# Side-chain edits in a minibinder against chemotaxis protein CheW

The site considered here, on chemotaxis protein CheW from a gammaproteobacterium, mixes nonpolar side chains with polar and charged groups across loops, strands and helices. Covering such a surface poses a chemical problem: a binder must displace water from it without leaving buried polar groups short of partners.

Target sequence: MTEAVDQKTSKNESAEANEVVDLDACQYLSFELDQEYYCVDILRVQEILGYNEMTRVPNTPEFVKGVLNLRGAIVPVIDLRARFSLSDSDLGKTTVIVVLSIKTATKDKIVGIIVDAVSDVLNIIKTDIKSVPETGTKVETEFLTGLVSSDNRMVMIMNVDNLLDPENFMELAV

Starting binder, 78 residues: HPPPISDEVLNEIMGKLDGFYEELKEAMEKSEEELLEMVDDFFDDMLEEYGGYEHAEDFLEFLKFLADFWVVVQKKNQ

Predicted complex (target, then binder):
């Protein structure tokens, strides 16, 4: 009973929906782009900043807005609406920069994204994640890892490593 | 410990980069290989001058990638 209780305690699985205490549930920061909802693993989030003027980088696509100087770390900033040719909502009041850590083939990098608003932290269980349809999404499905329903809304899970690697996003701008 | 890049130093770097792009534009008759060598030389000099700042190597690597990419795209469009 004792050691089996530990495994069988998770056996209250018929009631485990909100009682899951294991590591299968991960936290995600949700945000808005063009009235749709996306999220990223919160462990990737380094900072959330109000929208600020950036230092421009010459001869870059328009979705590369420039760089921020975060205490000597120079962080490139990407406007995801422009990157995906989404509606340019200039509501401005809720616009933020989410600074993310990404993993690339060579090393970890820090990149900022401009989003329309930051919303909630979601607790997502892996078994609740559904596959992304092949068509019909505003963001190319190669940059999405799944869908989840939260509060009767569909939230798309973004694969930031592929999306924000400079070698990937510059190629897509050609 | 290396000093952080100040906003003044950042602007100085970007000003030199602007001037370098003008050089590349004026040298576009050269081959892609020759232009990429110019990029290599420029960023070697930049690293020598600014490599003493914290995070400068990562930043210059990013700028060099952008310059290399720009050269490749420009030569494809000729």
């Amino acid at each position: 009973m004792t050691e089996a209780v530990d495994q069988k305690t998770s056996k209250n699985e018929s009631a485990e929906a909100n009682e899951v205490v294991d590591l299968d549930a991960c936290q995600y920061l949700s945000f808005e782009l063009d009235q749709e909802y996306y999220c990223v693993d919160i462990l990737r989030v380094q900072e959330i900043l109000g929208y600020n003027e950036m230092t421009r980088v010459p001869n870059t696509p328009e979705f590369v807005k420039g760089v921020l100087n975060l205490r000597g770390a120079i962080v490139p900033v990407i406007d995801l609406r422009a990157r995906f040719s989404l509606s340019d909502s200039d509501l401005g009041k809720t616009t933020v920069i989410v600074v993310l850590s990404i993993k690339t083939a060579t090393k970890d990098k820090i990149v900022g994204i401009i989003v329309d608003a930051v919303s909630d932290v979601l607790n997502i269980i892996k078994t609740d994640i559904k596959s992304v349809p092949e068509t019909g999404t505003k963001v190319e499905t190669e940059f999405l890892t799944g869908l989840v329903s939260s509060d009767n809304r569909m939230v798309m899970i973004m694969n930031v490593d592929n999306l924000l690697d400079p070698e990937n996003f510059m190629e897509l701008a050609v | 410990h290396p000093p952080p890049i100040s906003d003044e130093v950042l602007n100085e770097i970007m000003g030199k980069l602007d001037g370098f792009y003008e050089e590349l534009k004026e040298a576009m008759e050269k081959s892609e290989e020759e232009l990429l060598e110019m990029v290599d030389d420029f960023f070697d000099d930049m690293l020598e001058e600014y490599g003493g700042y914290e995070h400068a190597e990562d930043f210059l690597e990013f700028l060099k990638f952008l310059a290399d990419f720009w050269v490749v795209v420009q030569k494809k469009n000729q």

All structures and binding outcomes described here were computed, and none was measured. Each step made one edit to the running best, initially the starting binder, and was compared with it.

## Step 1: L10Y

Leu10, in the binder's first helix, lay against Thr55, Val67 and Ile74 of CheW. The predicted outcome of L10Y for engagement of the target was a large loss, and leucine was retained. The variant could not be placed reliably on CheW, so no new contacts could be read. The larger ring may have been hard to accommodate.

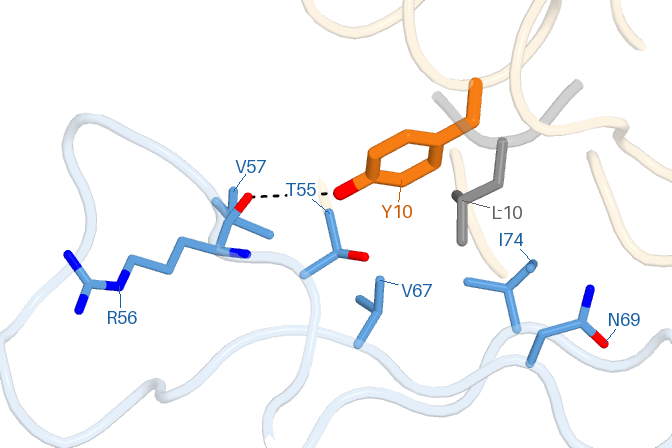
L10Y near target Thr55, Val67 and Ile74, with the old side chain gray, the new one orange and target residues blue. These views use one predicted model apiece and draw its polar contacts as dashes; the discussion ignores those that don't recur across predictions.

## Step 2: L17Q

Further along that helix, the binder's Leu17 rested on CheW's Pro58. L17Q pushed predicted binding sharply downward and was dropped. Glutamine only grazed target Val57, and binder Tyr21 and Phe69 lost their respective contacts with target Pro58 and Glu171. A polar amide was probably a poor cover for the nonpolar proline ring.

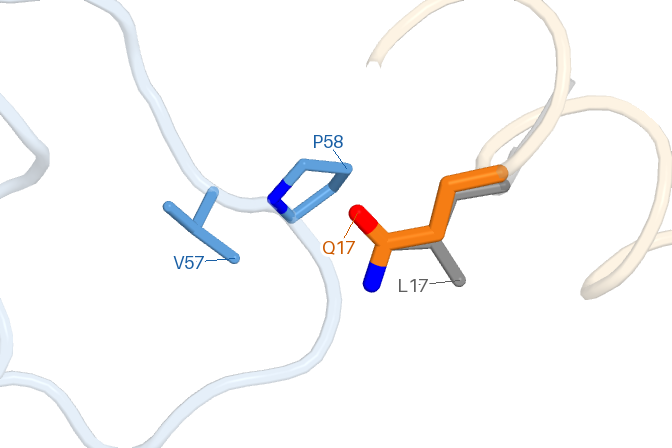
L17Q beside target Val57 and Pro58.

## Step 3: Y21L

Tyr21, one turn later in the binder, covered CheW's Pro58 and Asn59. With Y21L, the binder was predicted to hold the target more loosely, so tyrosine stayed. Leucine reached the same partners, although binder His55 lost touch with target Gly72. A flat aromatic face may have suited the proline better than a branched chain.

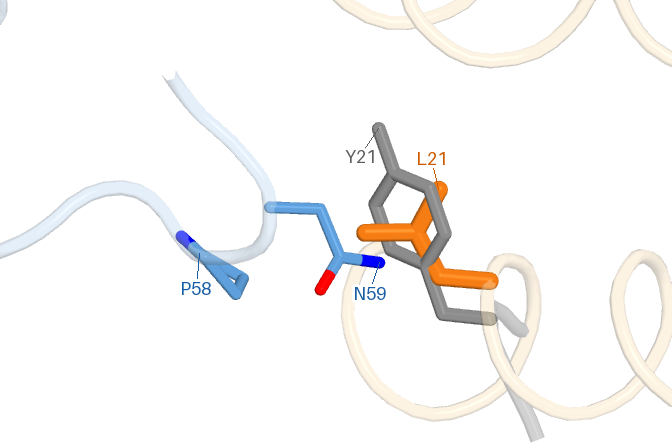
Y21L beside target Pro58 and Asn59.

## Step 4: Y21Q

The same binder tyrosine, lying over target Pro58 and Asn59, was next changed to glutamine. Y21Q greatly weakened predicted binding and was discarded. No dependable binding arrangement emerged. The order of tyrosine, then leucine, then glutamine suggested that this position needed nonpolar surface, preferably a ring.

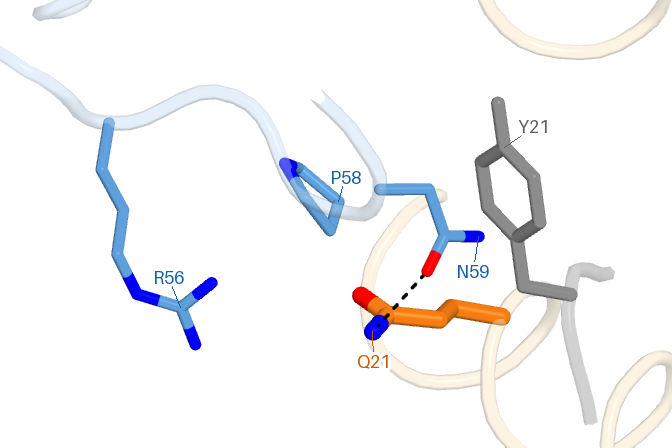
Y21Q near target Arg56, Pro58 and Asn59.

## Step 5: F65M

Phe65, in the binder's third helix, contacted CheW's Pro166, Glu167 and Met170. Between F65M and the running best, the predicted advantage went to the variant, which became the new running best.

Methionine settled against target Pro166 and Phe169. Binder Phe59 gained target Val67, binder Leu63 gained target Val57, and binder Glu61 formed a salt bridge with target Lys109. The binder's His55, Leu66 and Phe69 gave up contacts with CheW's Gly72, Met170 and Glu171, respectively. A flexible nonpolar chain may have let the helix seat better than the rigid ring had.

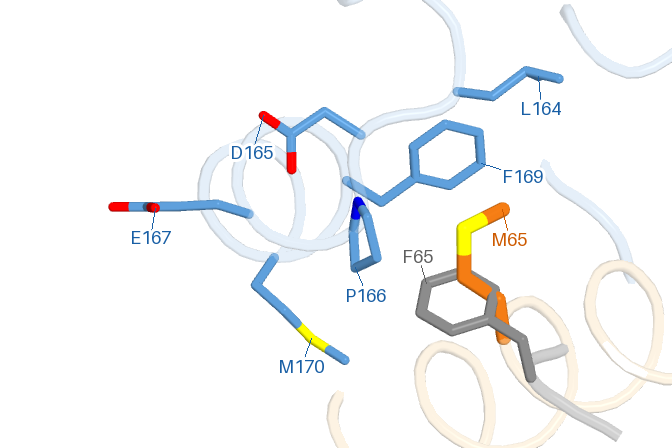
F65M near target Pro166, Glu167, Phe169 and Met170.

## Step 6: M14I

Met14, in the binder's first helix, leaned on CheW's Val57. The computed outcome of M14I was an improvement, and it was carried forward alongside F65M. Isoleucine only brushed the target from Thr55 to Pro58. Binder Asp18 now reached target Pro58, while binder Leu66 left target Val64. Isoleucine's own contacts did not explain the gain, though a shorter side chain may have made room for its neighbors.

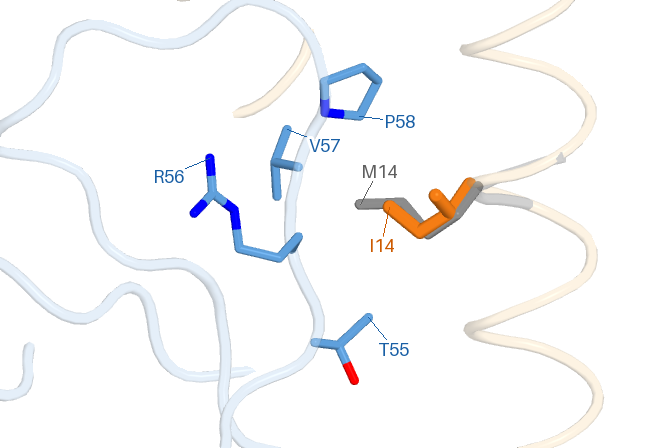
M14I beside target Thr55, Arg56, Val57 and Pro58.

## Step 7: L10Y with F65M and M14I present

Binder Leu10, still against target Thr55, Val67 and Ile74, was again changed to tyrosine. L10Y moved predicted binding downward, and the running best stood.

This time tyrosine kept leucine's partners and hydrogen-bonded to the backbone of target Arg56. Binder Ile14, Phe62 and Met65 also gained contacts. However, binder Ile5 and Asp7 lost their hydrogen bonds to target Asn69, and binder Phe59 left target Val67. As suspected in step 1, the ring probably crowded this spot.

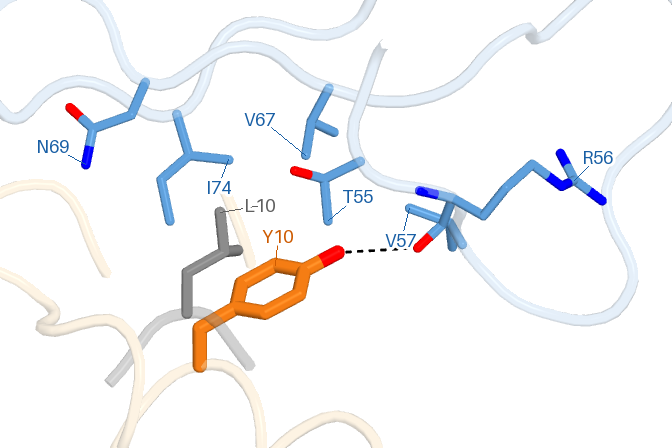
L10Y among target Thr55, Arg56, Val67, Asn69 and Ile74.

## Step 8: H55V

His55, in a binder loop, touched CheW's Ala73. Once H55V was introduced, the binder was expected to bind more loosely, so histidine was kept. Valine merely skimmed target Gly72, Ala73 and Ile74, and binder Leu10 lost target Ile74. Although more hydrophobic, valine was perhaps too short to replace the imidazole ring.

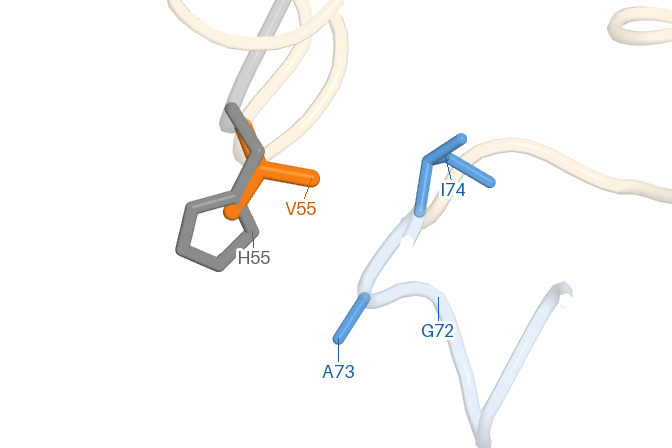
H55V near target Gly72, Ala73 and Ile74.

## Step 9: D18E

Asp18, in the binder's first helix, bordered CheW's Pro58. D18E had essentially no effect on predicted binding and was not adopted. Glutamate kept the proline contact, and binder Leu66 regained target Val64. With the charge unchanged, the extra methylene apparently mattered little.

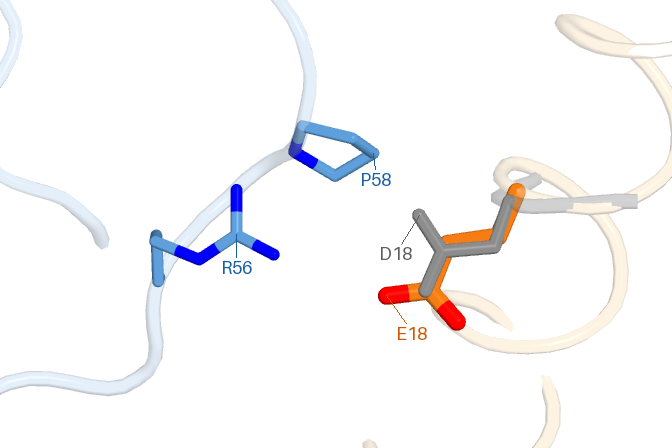
D18E near target Arg56 and Pro58.

## Step 10: F59Y

Phe59, in the binder's third helix, sat against CheW's Val67 and Ile74. The computed comparison of F59Y with the running best heavily favored the running best, which was kept. Tyrosine had the same partners, so the contacts alone did not account for the loss. Its hydroxyl may have been buried among nonpolar groups with no hydrogen bond to repay the loss of water.

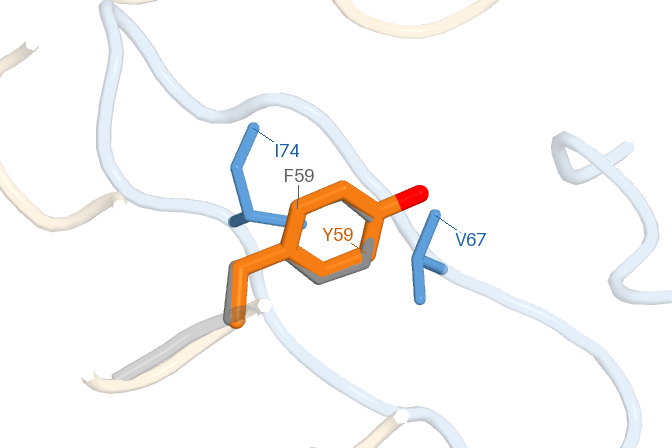
F59Y against target Val67 and Ile74.

## Step 11: F69Y

The binder's Phe69, later in that helix, contacted CheW's Pro61, Phe169, Met170, Leu172 and Ala173. The predicted outcome of F69Y was no appreciable change, and phenylalanine remained. Tyrosine preserved all these contacts. In contrast to position 59, the hydroxyl here may have had access to water.

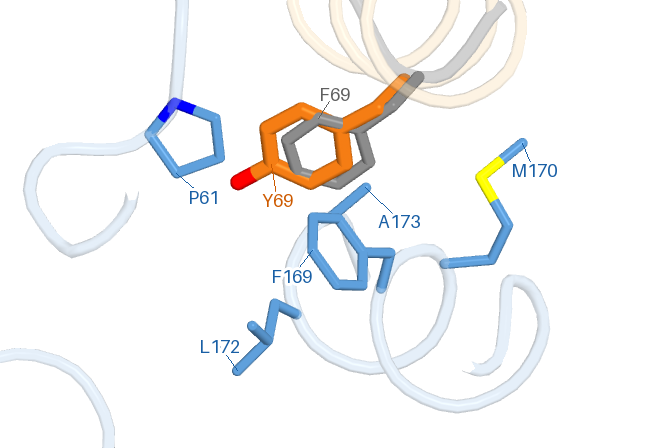
F69Y among target Pro61, Phe169, Met170, Leu172 and Ala173.

## Step 12: M65R

The binder's Met65 lay against CheW's Pro166 and Phe169. M65R drove predicted binding steeply downward, and methionine was retained. Arginine left both partners and formed a salt bridge with target Glu167. Binder Val73 gained target Val174, but binder Phe69 lost target Pro61 and Leu172, and binder Val72 lost target Met170. The ion pair probably could not compensate for the lost nonpolar packing.

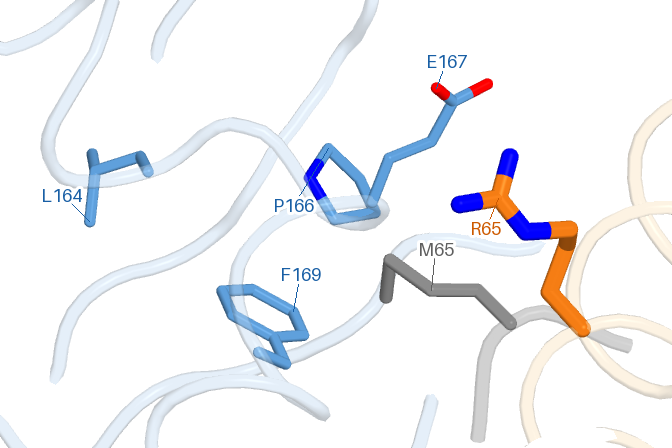
M65R near target Leu164, Pro166, Glu167 and Phe169.

## Step 13: I5N

Ile5, in the binder's N-terminal loop, touched CheW's Ile74 and hydrogen-bonded through its backbone to CheW's Asn69. Carrying I5N, the binder was predicted to grip the target less tightly, so isoleucine stayed. Asparagine made no lasting contact with CheW. Binder Ser6 picked up a hydrogen bond to target Asn69, and binder Ile14 and Phe62 gained target Pro58 and Val64, respectively. The isoleucine side chain had likely anchored the loop and positioned its backbone.

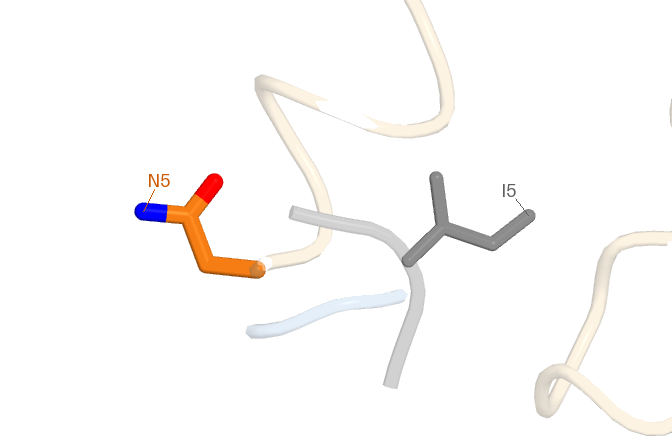
I5N, with the old binder overlaid on the new pose and no target residue near enough to be drawn.

## Step 14: I14F

The binder's Ile14 made only light contact with CheW from Thr55 to Pro58. I14F severely weakened predicted binding and was rejected. Phenylalanine pressed against target Thr55, Val57, Pro58 and Val67, and binder Leu66 regained target Val64. Yet binder Leu10 and Phe59 both lost target Val67, and binder Tyr21 lost target Pro58. The ring seemed to displace its neighbors, consistent with compact isoleucine also faring better than methionine.

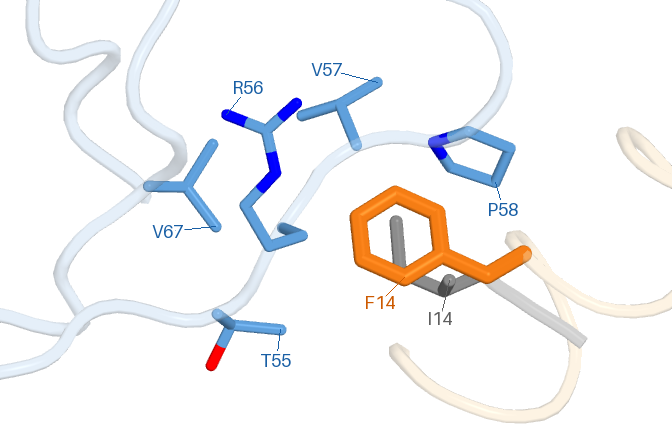
I14F against target Thr55, Val57, Pro58 and Val67.

## Step 15: K25G

Lys25, in the binder's first helix, just reached CheW's Asn59. Between K25G and the running best, predicted binding was roughly tied, and lysine was left in place. Glycine had no persistent target contact, suggesting that this peripheral side chain had contributed little.

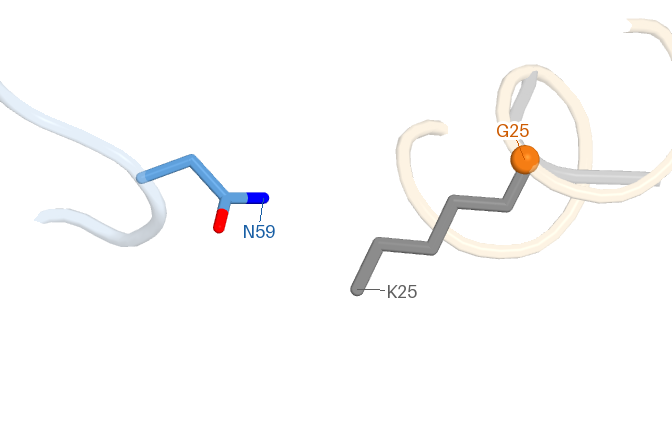
K25G near target Asn59.

## Step 16: F62M

Phe62, in the binder's third helix, rested on CheW's Pro76. The modelled outcome of F62M was a large loss, and the edit was not kept. Methionine still met the proline, but binder Phe59 lost target Val67, binder Phe69 lost target Leu172, and the salt bridge from binder Glu61 to target Lys109 disappeared. Unlike the ring at position 65, this one may have braced the helix against CheW.

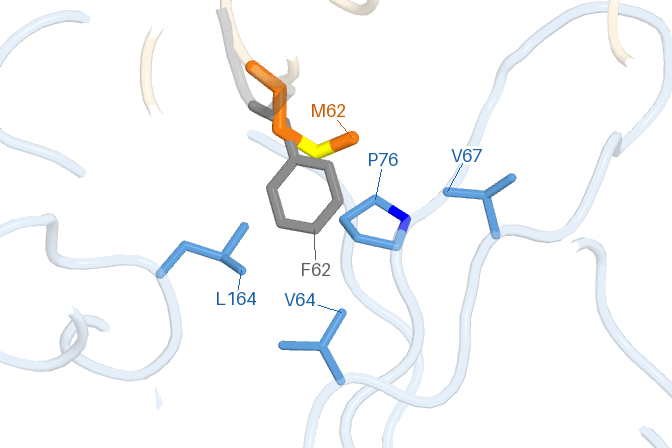
F62M near target Val64, Val67, Pro76 and Leu164.

## The final design: M14I and F65M

The best design overall carried M14I and F65M and was predicted to bind far better than the starting binder, with a confidently modelled interface.

Final sequence: HPPPISDEVLNEIIGKLDGFYEELKEAMEKSEEELLEMVDDFFDDMLEEYGGYEHAEDFLEFLKMLADFWVVVQKKNQ

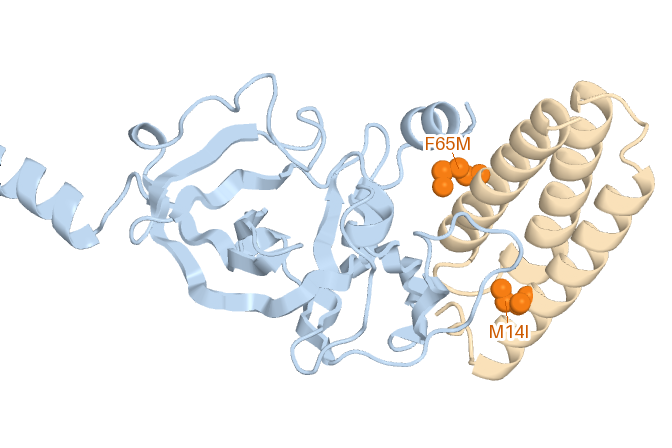
The final complex, with the target pale blue, the binder pale orange and the side chains that differ from the start as orange spheres.

## What the predictions favored against CheW

The predictions favored closely fitted nonpolar side chains. Around CheW's Val67 and Ile74, these were binder Ile5, Leu10 and Phe59. Over CheW's Pro58, they were binder Leu17 and aromatic Tyr21, with compact Ile14 nearby. The binder's third helix did best with a ring at 62 against target Pro76 and flexible methionine at 65 against target Pro166 and Phe169. Either phenylalanine or tyrosine served at binder position 69, while 55 preferred histidine to valine and 18 and 25 tolerated the edits tried.

Hydrogen bonds from binder Ile5 and Asp7 to target Asn69, and salt bridges from binder Asp58 and Glu61 to target Lys107 and Lys109, accompanied this packing, although those acidic residues were never edited.

The predictions disfavored bulky rings at binder positions 10 and 14, a hydroxyl at 59, amides at 5, 17 and 21, and arginine at 65. A new hydrogen bond, a new salt bridge or a larger contact patch did not improve predicted binding when it came at the expense of the surrounding fit.